A minibinder for primosomal replication protein N

The site on primosomal replication protein N from Burkholderiales posed a problem of mixed chemistry. Its strands and loops placed charged arginines and polar threonines beside aliphatic and aromatic side chains, and a partner covering such a surface must compensate any polar groups that it strips of water. Every structure and binding outcome described here was computed rather than measured.

Target sequence: MNQVDLTACIAELSPLRYTPAGIPAINFILEHESEVLEAGISRQVKLTIKAVAFGTLAEQAVKLSLGKPFRFTGFLINARTSKGVVFHIQALHPTPQAEQVLNPI

Starting binder, 64 residues: MTFKELQRIADEFDNDYTKENARRVKIASKQFMKEYPGAGEEYAPKLIVADILLIEVLDWLEEN

This is the structural model for those sequences.
């Protein structure tokens, strides 16, 4: 199982581009902040992660407001040209109550 | 070209980032997409995977 569920804000959006077969593609940077329990102790979490979306999801993502939190689901894979991972988005949902929380938990 | 063969070629590239291996991925992904006998492109997961792999390897070749 490789499935990630993350509430984050879009910090940067690239221009929309297209794969050789014509599938829309977009790269973006997600920023997440939350407070979680780890071993019974509250801990502040900050995360910046590269993300990509394809198809209609890419067309949807290009229209999103920067800095507004959304819920993303997808999977992680290794980046080939940099250290770290890329978050491949498979679904996104608006959060109805973005502000009281940097992130829900 | 089978999807399993495409995956092997992609794995070889992921284990050794060379222009030769990248070009093998490029050729294999284009061949798979040309020969794929699947259903409509919008819901052909293997076709989508091959197309994504192709744009990724093209990006890699441009940077290296």
């Amino acid at each position: 199982m490789n499935q990630v569920d993350l509430t984050a804000c879009i910090a940067e959006l690239s221009p929309l581009r297209y794969t050789p077969a014509g599938i829309p593609a977009i790269n973006f940077i997600l920023e997440h902040e939350s407070e979680v329990l780890e071993a019974g102790i509250s801990r502040q979490v900050k995360l910046t992660i590269k993300a990509v979306a394809f198809g209609t999801l890419a067309e949807q993502a290009v229209k999103l407001s920067l800095g507004k939190p959304f819920r993303f689901t997808g999977f992680l894979i290794n980046a080939r040209t940099s250290k770290g991972v890329v978050f491949h988005i498979q679904a996104l949902h608006p959060t109805p109550q973005a502000e009281q929380v940097l992130n829900p938990i | 070209m089978t999807f399993k063969e495409l995956q092997r070629i992609a794995d070889e590239f992921d284990n050794d980032y060379t222009k030769e291996n990248a070009r093998r991925v490029k050729i294999a992904s284009k061949q798979f997409m040309k020969e794929y006998p699947g259903a409509g492109e919008e819901y052909a997961p293997k076709l989508i995977v091959a197309d994504i792999l192709l744009i990724e390897v093209l990006d890699w070749l441009e940077e290296n």

The binder made most of its contacts through its third helix, while Phe13 and Asp14 in its first helix and Tyr17 in the following loop met target Arg80. Each mutant was made from, and compared with, the best design so far, called the incumbent.

The binder was first changed by valine in place of Asp51 and serine in place of Ile55. What followed for predicted binding was severe impairment. From the third helix, Asp51 had hydrogen-bonded to target Thr19 and the backbone of Ala21, while Ile55 lay against target Arg17 and Thr19. Valine's side chain cannot form such bonds and serine offers little nonpolar surface, so either loss could explain why the mutant had no reliable placement on the target.

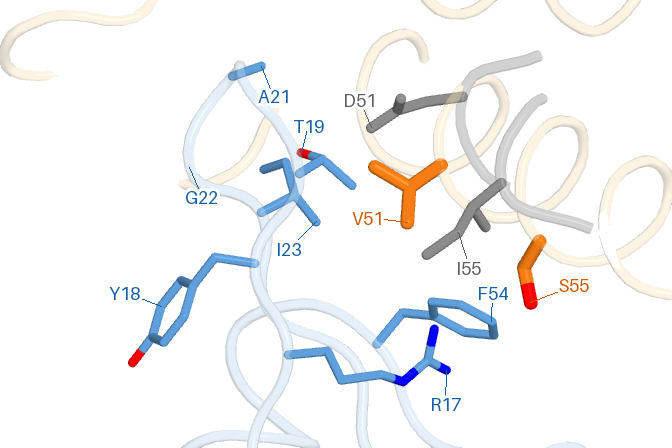
Valine in place of Asp51 and serine in place of Ile55 near target Arg17, Thr19 and Ala21, with old side chains gray, new ones orange and target residues blue. The close-ups each come from a single predicted structure, whose polar contacts are dashed; the text goes by what most predictions agree on, which may be fewer bonds.

Another mutant carried proline in place of Asp51 and threonine in place of Ile52; predicted affinity fell far below the incumbent's. Its binding geometry was uncertain. Proline removed the hydrogen-bonding carboxylate and may have distorted the helix, while threonine brought a hydroxyl to where isoleucine had met the nonpolar ring of target Phe54.

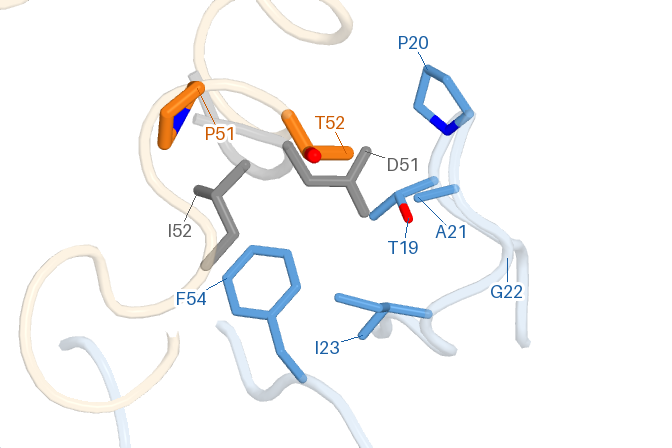
Proline in place of Asp51 and threonine in place of Ile52, laid onto the earlier design's pose near target Thr19, Ala21 and Phe54.

When introduced into the binder, serine in place of Asp11 and threonine in place of Val49 improved predicted binding, and this mutant became the incumbent. Neither position, in the first and third helices respectively, made lasting contact with the target before or after, so the contacts did not explain the gain.

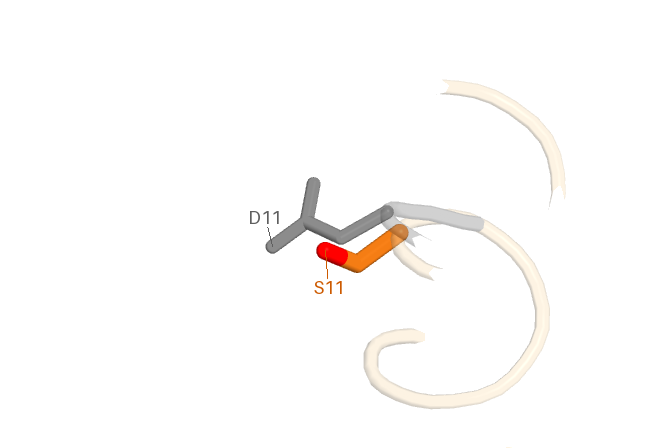
Serine in place of Asp11, with no target residue close enough to be drawn.

The binder next received asparagine in place of Asp59 and isoleucine in place of Glu63. The predicted result was a large impairment. Toward the end of the third helix, Asp59 had formed a salt bridge with target Arg17, whereas Glu63 only grazed target Thr81. No dependable complex emerged, plausibly because neutral asparagine could not preserve the charge pairing, although neither replacement was tried alone.

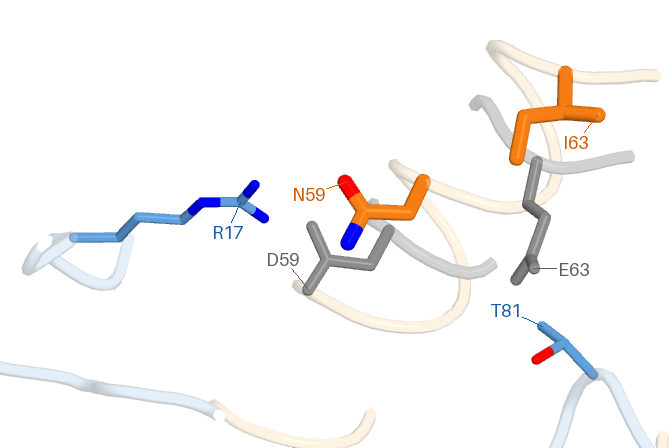
Asparagine in place of Asp59 and isoleucine in place of Glu63, with target Arg17 and Thr81.

With leucine in place of Phe13 and tyrosine in place of Trp60, computed affinity decreased sharply. Both original rings had rested against target Arg80, and Trp60 also against target Thr81. Aromatic faces suit arginine's flat, charged end, so removing one ring and shrinking the other may explain why the mutant could not be placed with confidence.

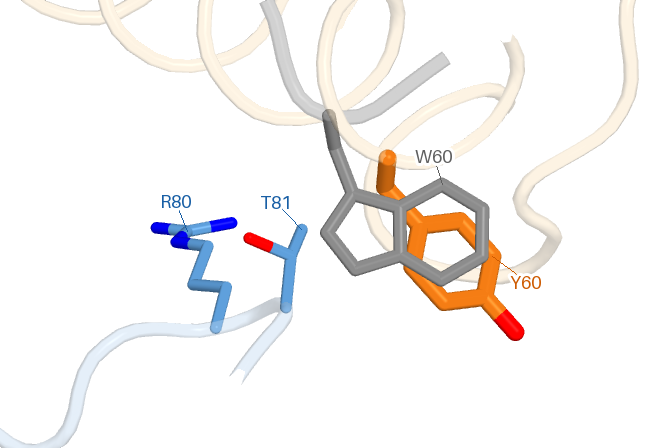
Tyrosine in place of Trp60, with target Arg80 and Thr81.

Introduced together, threonine in place of Ile55, tyrosine in place of Trp60 and leucine in place of Glu63 impaired predicted binding. Threonine kept contact with target Thr19 but lost Arg17, and tyrosine only brushed target Arg80 and Thr81. Leucine settled against that same Thr81, apparently too little to offset the thinner packing elsewhere.

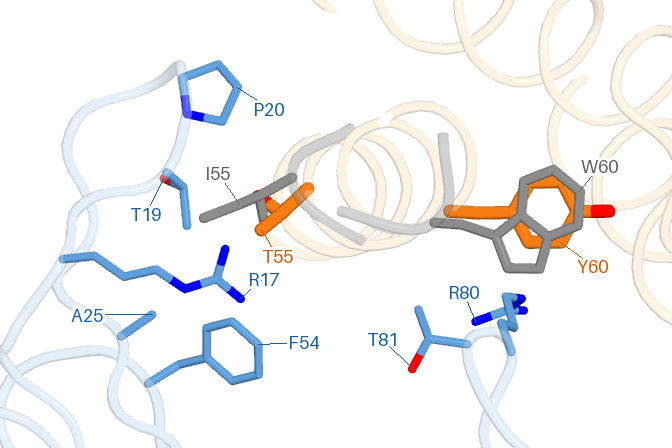
Threonine in place of Ile55 and tyrosine in place of Trp60, with target Arg17, Thr19, Arg80 and Thr81.

The binder was then changed by glutamine in place of Asp51 and alanine in place of Ile55. Modelled binding suffered greatly, and no trustworthy arrangement was found. Glutamine can hydrogen-bond, but being longer and neutral it may have fitted target Thr19 and Ala21 poorly. Alanine, meanwhile, gave up most of the bulk that had met target Arg17 and Thr19.

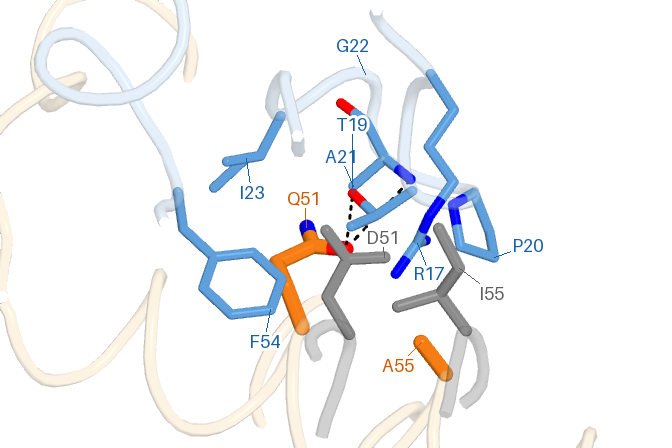
Glutamine in place of Asp51 and alanine in place of Ile55, with target Arg17, Thr19 and Ala21.

A mutant bore glutamate in place of Asp51 and phenylalanine in place of Glu63; expected affinity dropped far below the incumbent's. Its position on the target was unresolved. Glutamate kept the charge but added a methylene, suggesting that the bonds to target Thr19 and Ala21 depended on reach, though the new ring near target Thr81 could also have contributed.

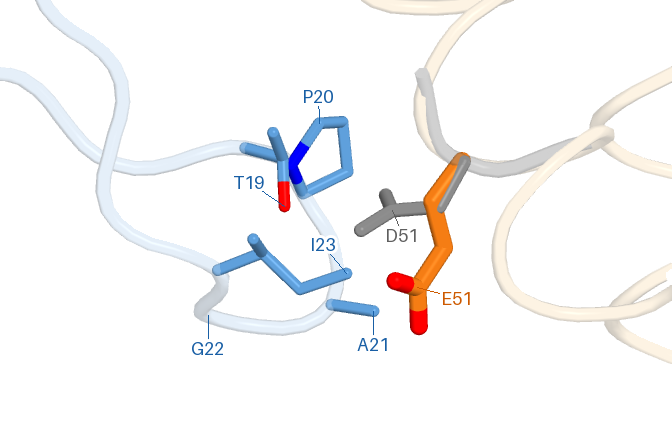
Glutamate in place of Asp51, laid onto the earlier design's pose near target Thr19 and Ala21.

When introduced, glutamate in place of Phe13 and arginine in place of Ile52 greatly weakened predicted binding. Both put charge where nonpolar side chains had lain, against target Arg80 and Phe54 respectively. Glutamate might in principle have paired with the target arginine, but no convincing complex appeared, perhaps because packing was lost and charge is costly to bury.

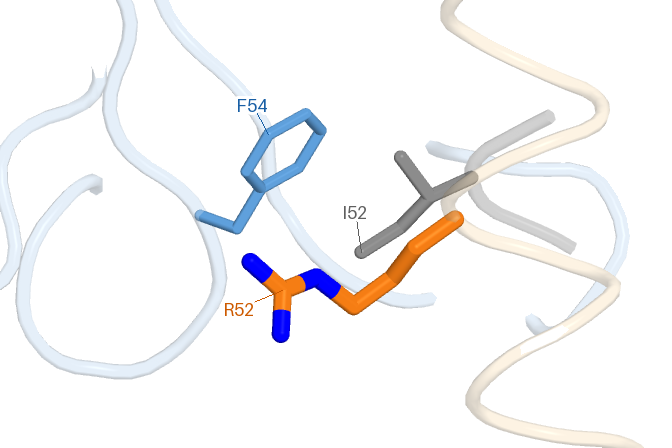
Arginine in place of Ile52, with target Phe54.

The binder was changed by leucine in place of Ala10 and phenylalanine in place of both Tyr17 and Ile55. What followed was a predicted enhancement, and all three replacements passed into the incumbent. Leu10, in the first helix, gained a light touch on target Arg80, and Phe17 kept the loop's contact with that arginine. Phe55 retained target Arg17 and Thr19 while extending to Tyr18, Pro20, Ala25 and Phe54. Fuller coverage of this largely nonpolar patch was a plausible source of the gain, but no mutant isolated it.

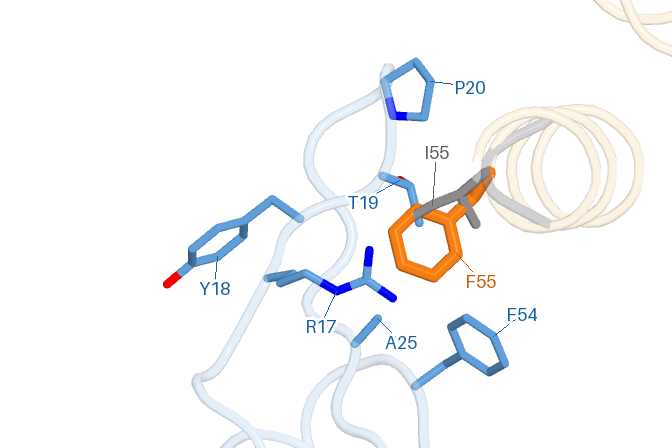
Phenylalanine in place of Ile55, with target Arg17, Tyr18, Thr19, Pro20, Ala25 and Phe54.

The next mutant had tyrosine in place of Phe17 and alanine in place of Pro37; computed affinity increased, making it the incumbent. The restored tyrosine lay against target Arg80 as phenylalanine had, and position 37, also in a binder loop, had no persistent target contact in either form. Binder Asp51 lost its packing against target Thr19 but kept the hydrogen bond. These contacts left the improvement unexplained.

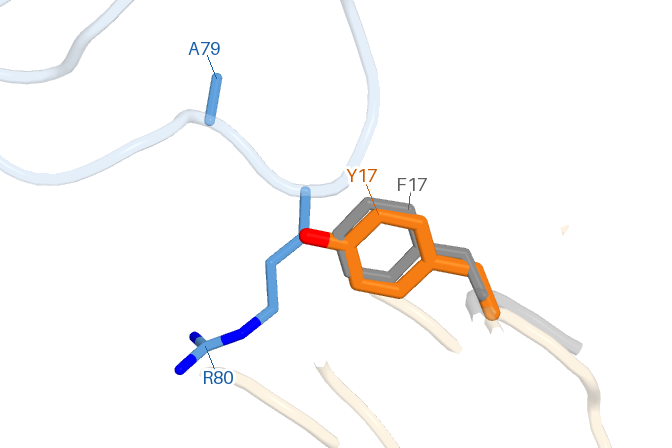
Tyrosine in place of Phe17, with target Ala79 and Arg80.

Placed in this binder, isoleucine in place of Leu58 and aspartate in place of Asn64 severely impaired predicted binding. Position 58 skimmed target Pro20 both before and after, and the terminal residue lost only a faint contact with target Thr81. Such small differences did not account for the decline, although isoleucine's lower preference for helices or the added charge may have mattered.

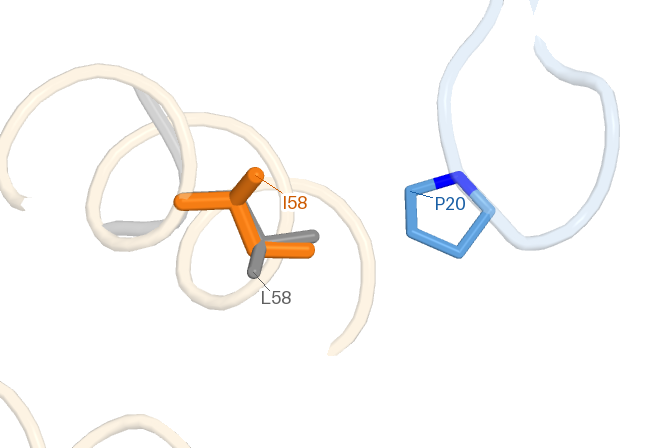
Isoleucine in place of Leu58, with target Pro20.

The binder was altered by tryptophan in place of Tyr17 and tyrosine in place of Phe55. The modelled consequence was impairment. Trp17 reached target Asn78 and Thr81 as well as Arg80, and Tyr55 hydrogen-bonded to target Arg17 but left Pro20. Elsewhere, binder Asp51 regained its packing against target Thr19, while Trp60 lost its packing against target Thr81. The new interactions apparently did not repay the lost ones, or perhaps the cost of drawing a hydroxyl out of water.

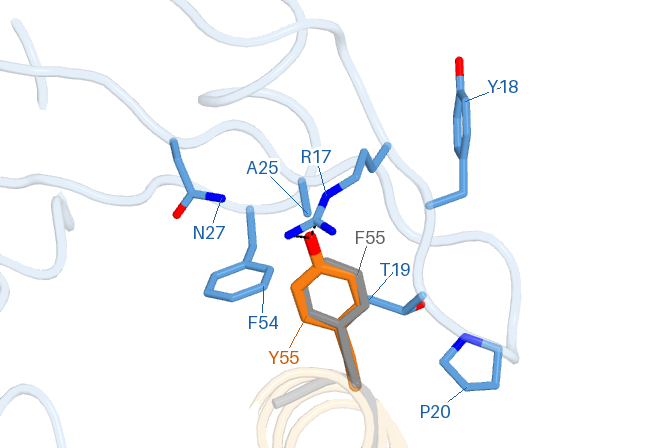
Tyrosine in place of Phe55, with target Arg17, Thr19, Pro20 and Phe54.

A mutant combined histidine in place of both Met33 and Asp51 with proline in place of Leu58; predicted affinity fell steeply. Met33, in the second helix, and Leu58 had made only glancing contacts with target Ala21 and Pro20 respectively. The mutant found no well-defined position, which could reflect either the loss of aspartate's hydrogen bonds or a proline disrupting the third helix.

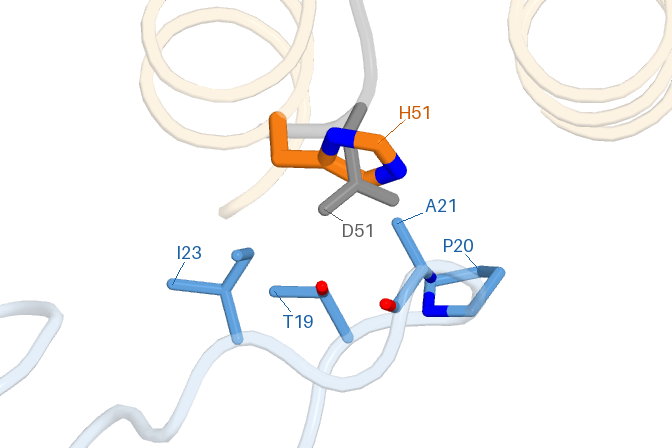
Histidine in place of Asp51, with target Thr19, Pro20, Ala21 and Ile23.

When introduced together, methionine in place of Leu54, tryptophan in place of Phe55 and aspartate in place of Glu56 greatly impaired computed binding, leaving the geometry in doubt. Leu54 had rested on target Pro20, and Glu56 had formed a salt bridge with target Arg80. Aspartate may have fallen short of that arginine, tryptophan may have crowded the patch that phenylalanine covered, and flexible methionine may have packed less well.

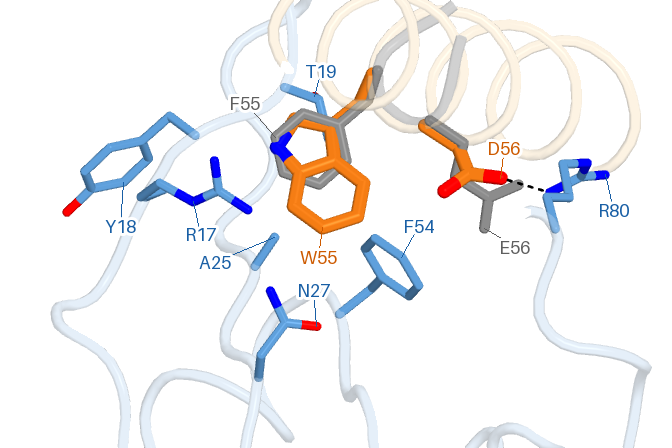
Tryptophan in place of Phe55 and aspartate in place of Glu56, with target Arg17, Thr19, Phe54 and Arg80.

The binder was changed by valine in place of Ile52 and phenylalanine in place of Leu54. A large predicted impairment followed. Valine still met target Phe54, and the new ring still met target Pro20, so the contacts alone gave no explanation. One smaller and one larger side chain may simply have fitted the same partners less closely.

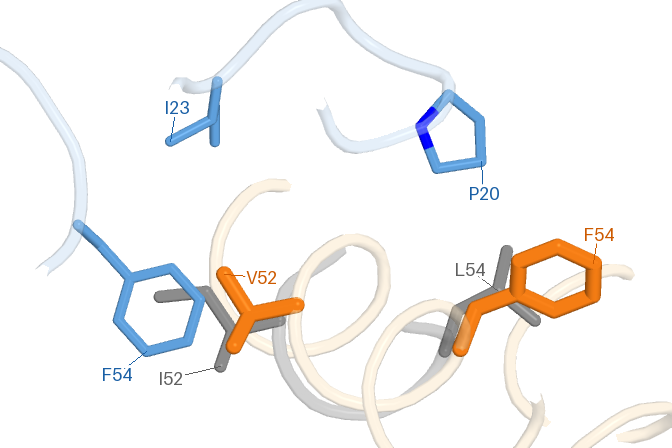
Valine in place of Ile52 and phenylalanine in place of binder Leu54, with target Pro20, Ile23 and Phe54.

The best design overall was the mutant that restored Tyr17 and introduced Ala37. It differed from the start by Leu10, Ser11, Ala37, Thr49 and Phe55, and was predicted to bind far better, through a confidently modelled interface.

Final binder: MTFKELQRILSEFDNDYTKENARRVKIASKQFMKEYAGAGEEYAPKLITADILLFEVLDWLEEN

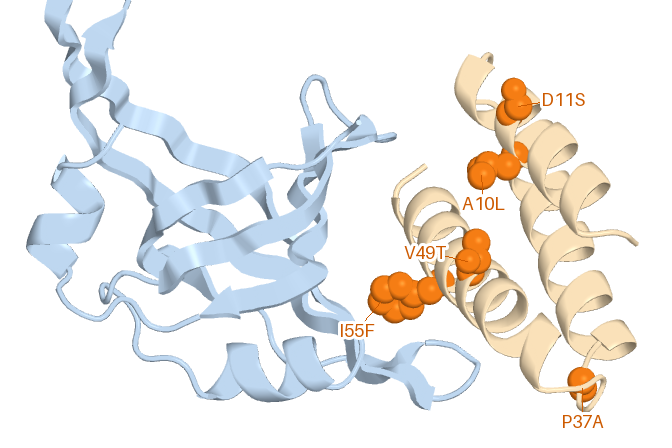
The final complex, with the target pale blue, the binder pale orange and side chains that differ from the start as orange spheres.

The predictions favored a helix that interleaved acidic and nonpolar side chains. Binder Asp51 hydrogen-bonded to target Thr19 and the Ala21 backbone, Asp59 paired with target Arg17, and Asp14 and Glu56 paired with target Arg80. The binder's aromatic Phe13, Tyr17 and Trp60 also gathered around Arg80, with Trp60 hydrogen-bonding to its backbone. Phenylalanine at binder position 55 spread across the target's strands, while Ile48, Ile52 and Leu54 supplied aliphatic surface for target Ile23, Phe54 and Pro20 respectively.

The predictions disfavored mutants that replaced Asp51, neutralized or shortened a bridging acid, put proline in the third helix, or reduced the aromatic surface around target Arg80. They also disfavored those with small residues, tyrosine or tryptophan at binder position 55, or with altered size or polarity at binder positions 52 and 54. Because replacements always came in combination, each of these preferences remained an inference.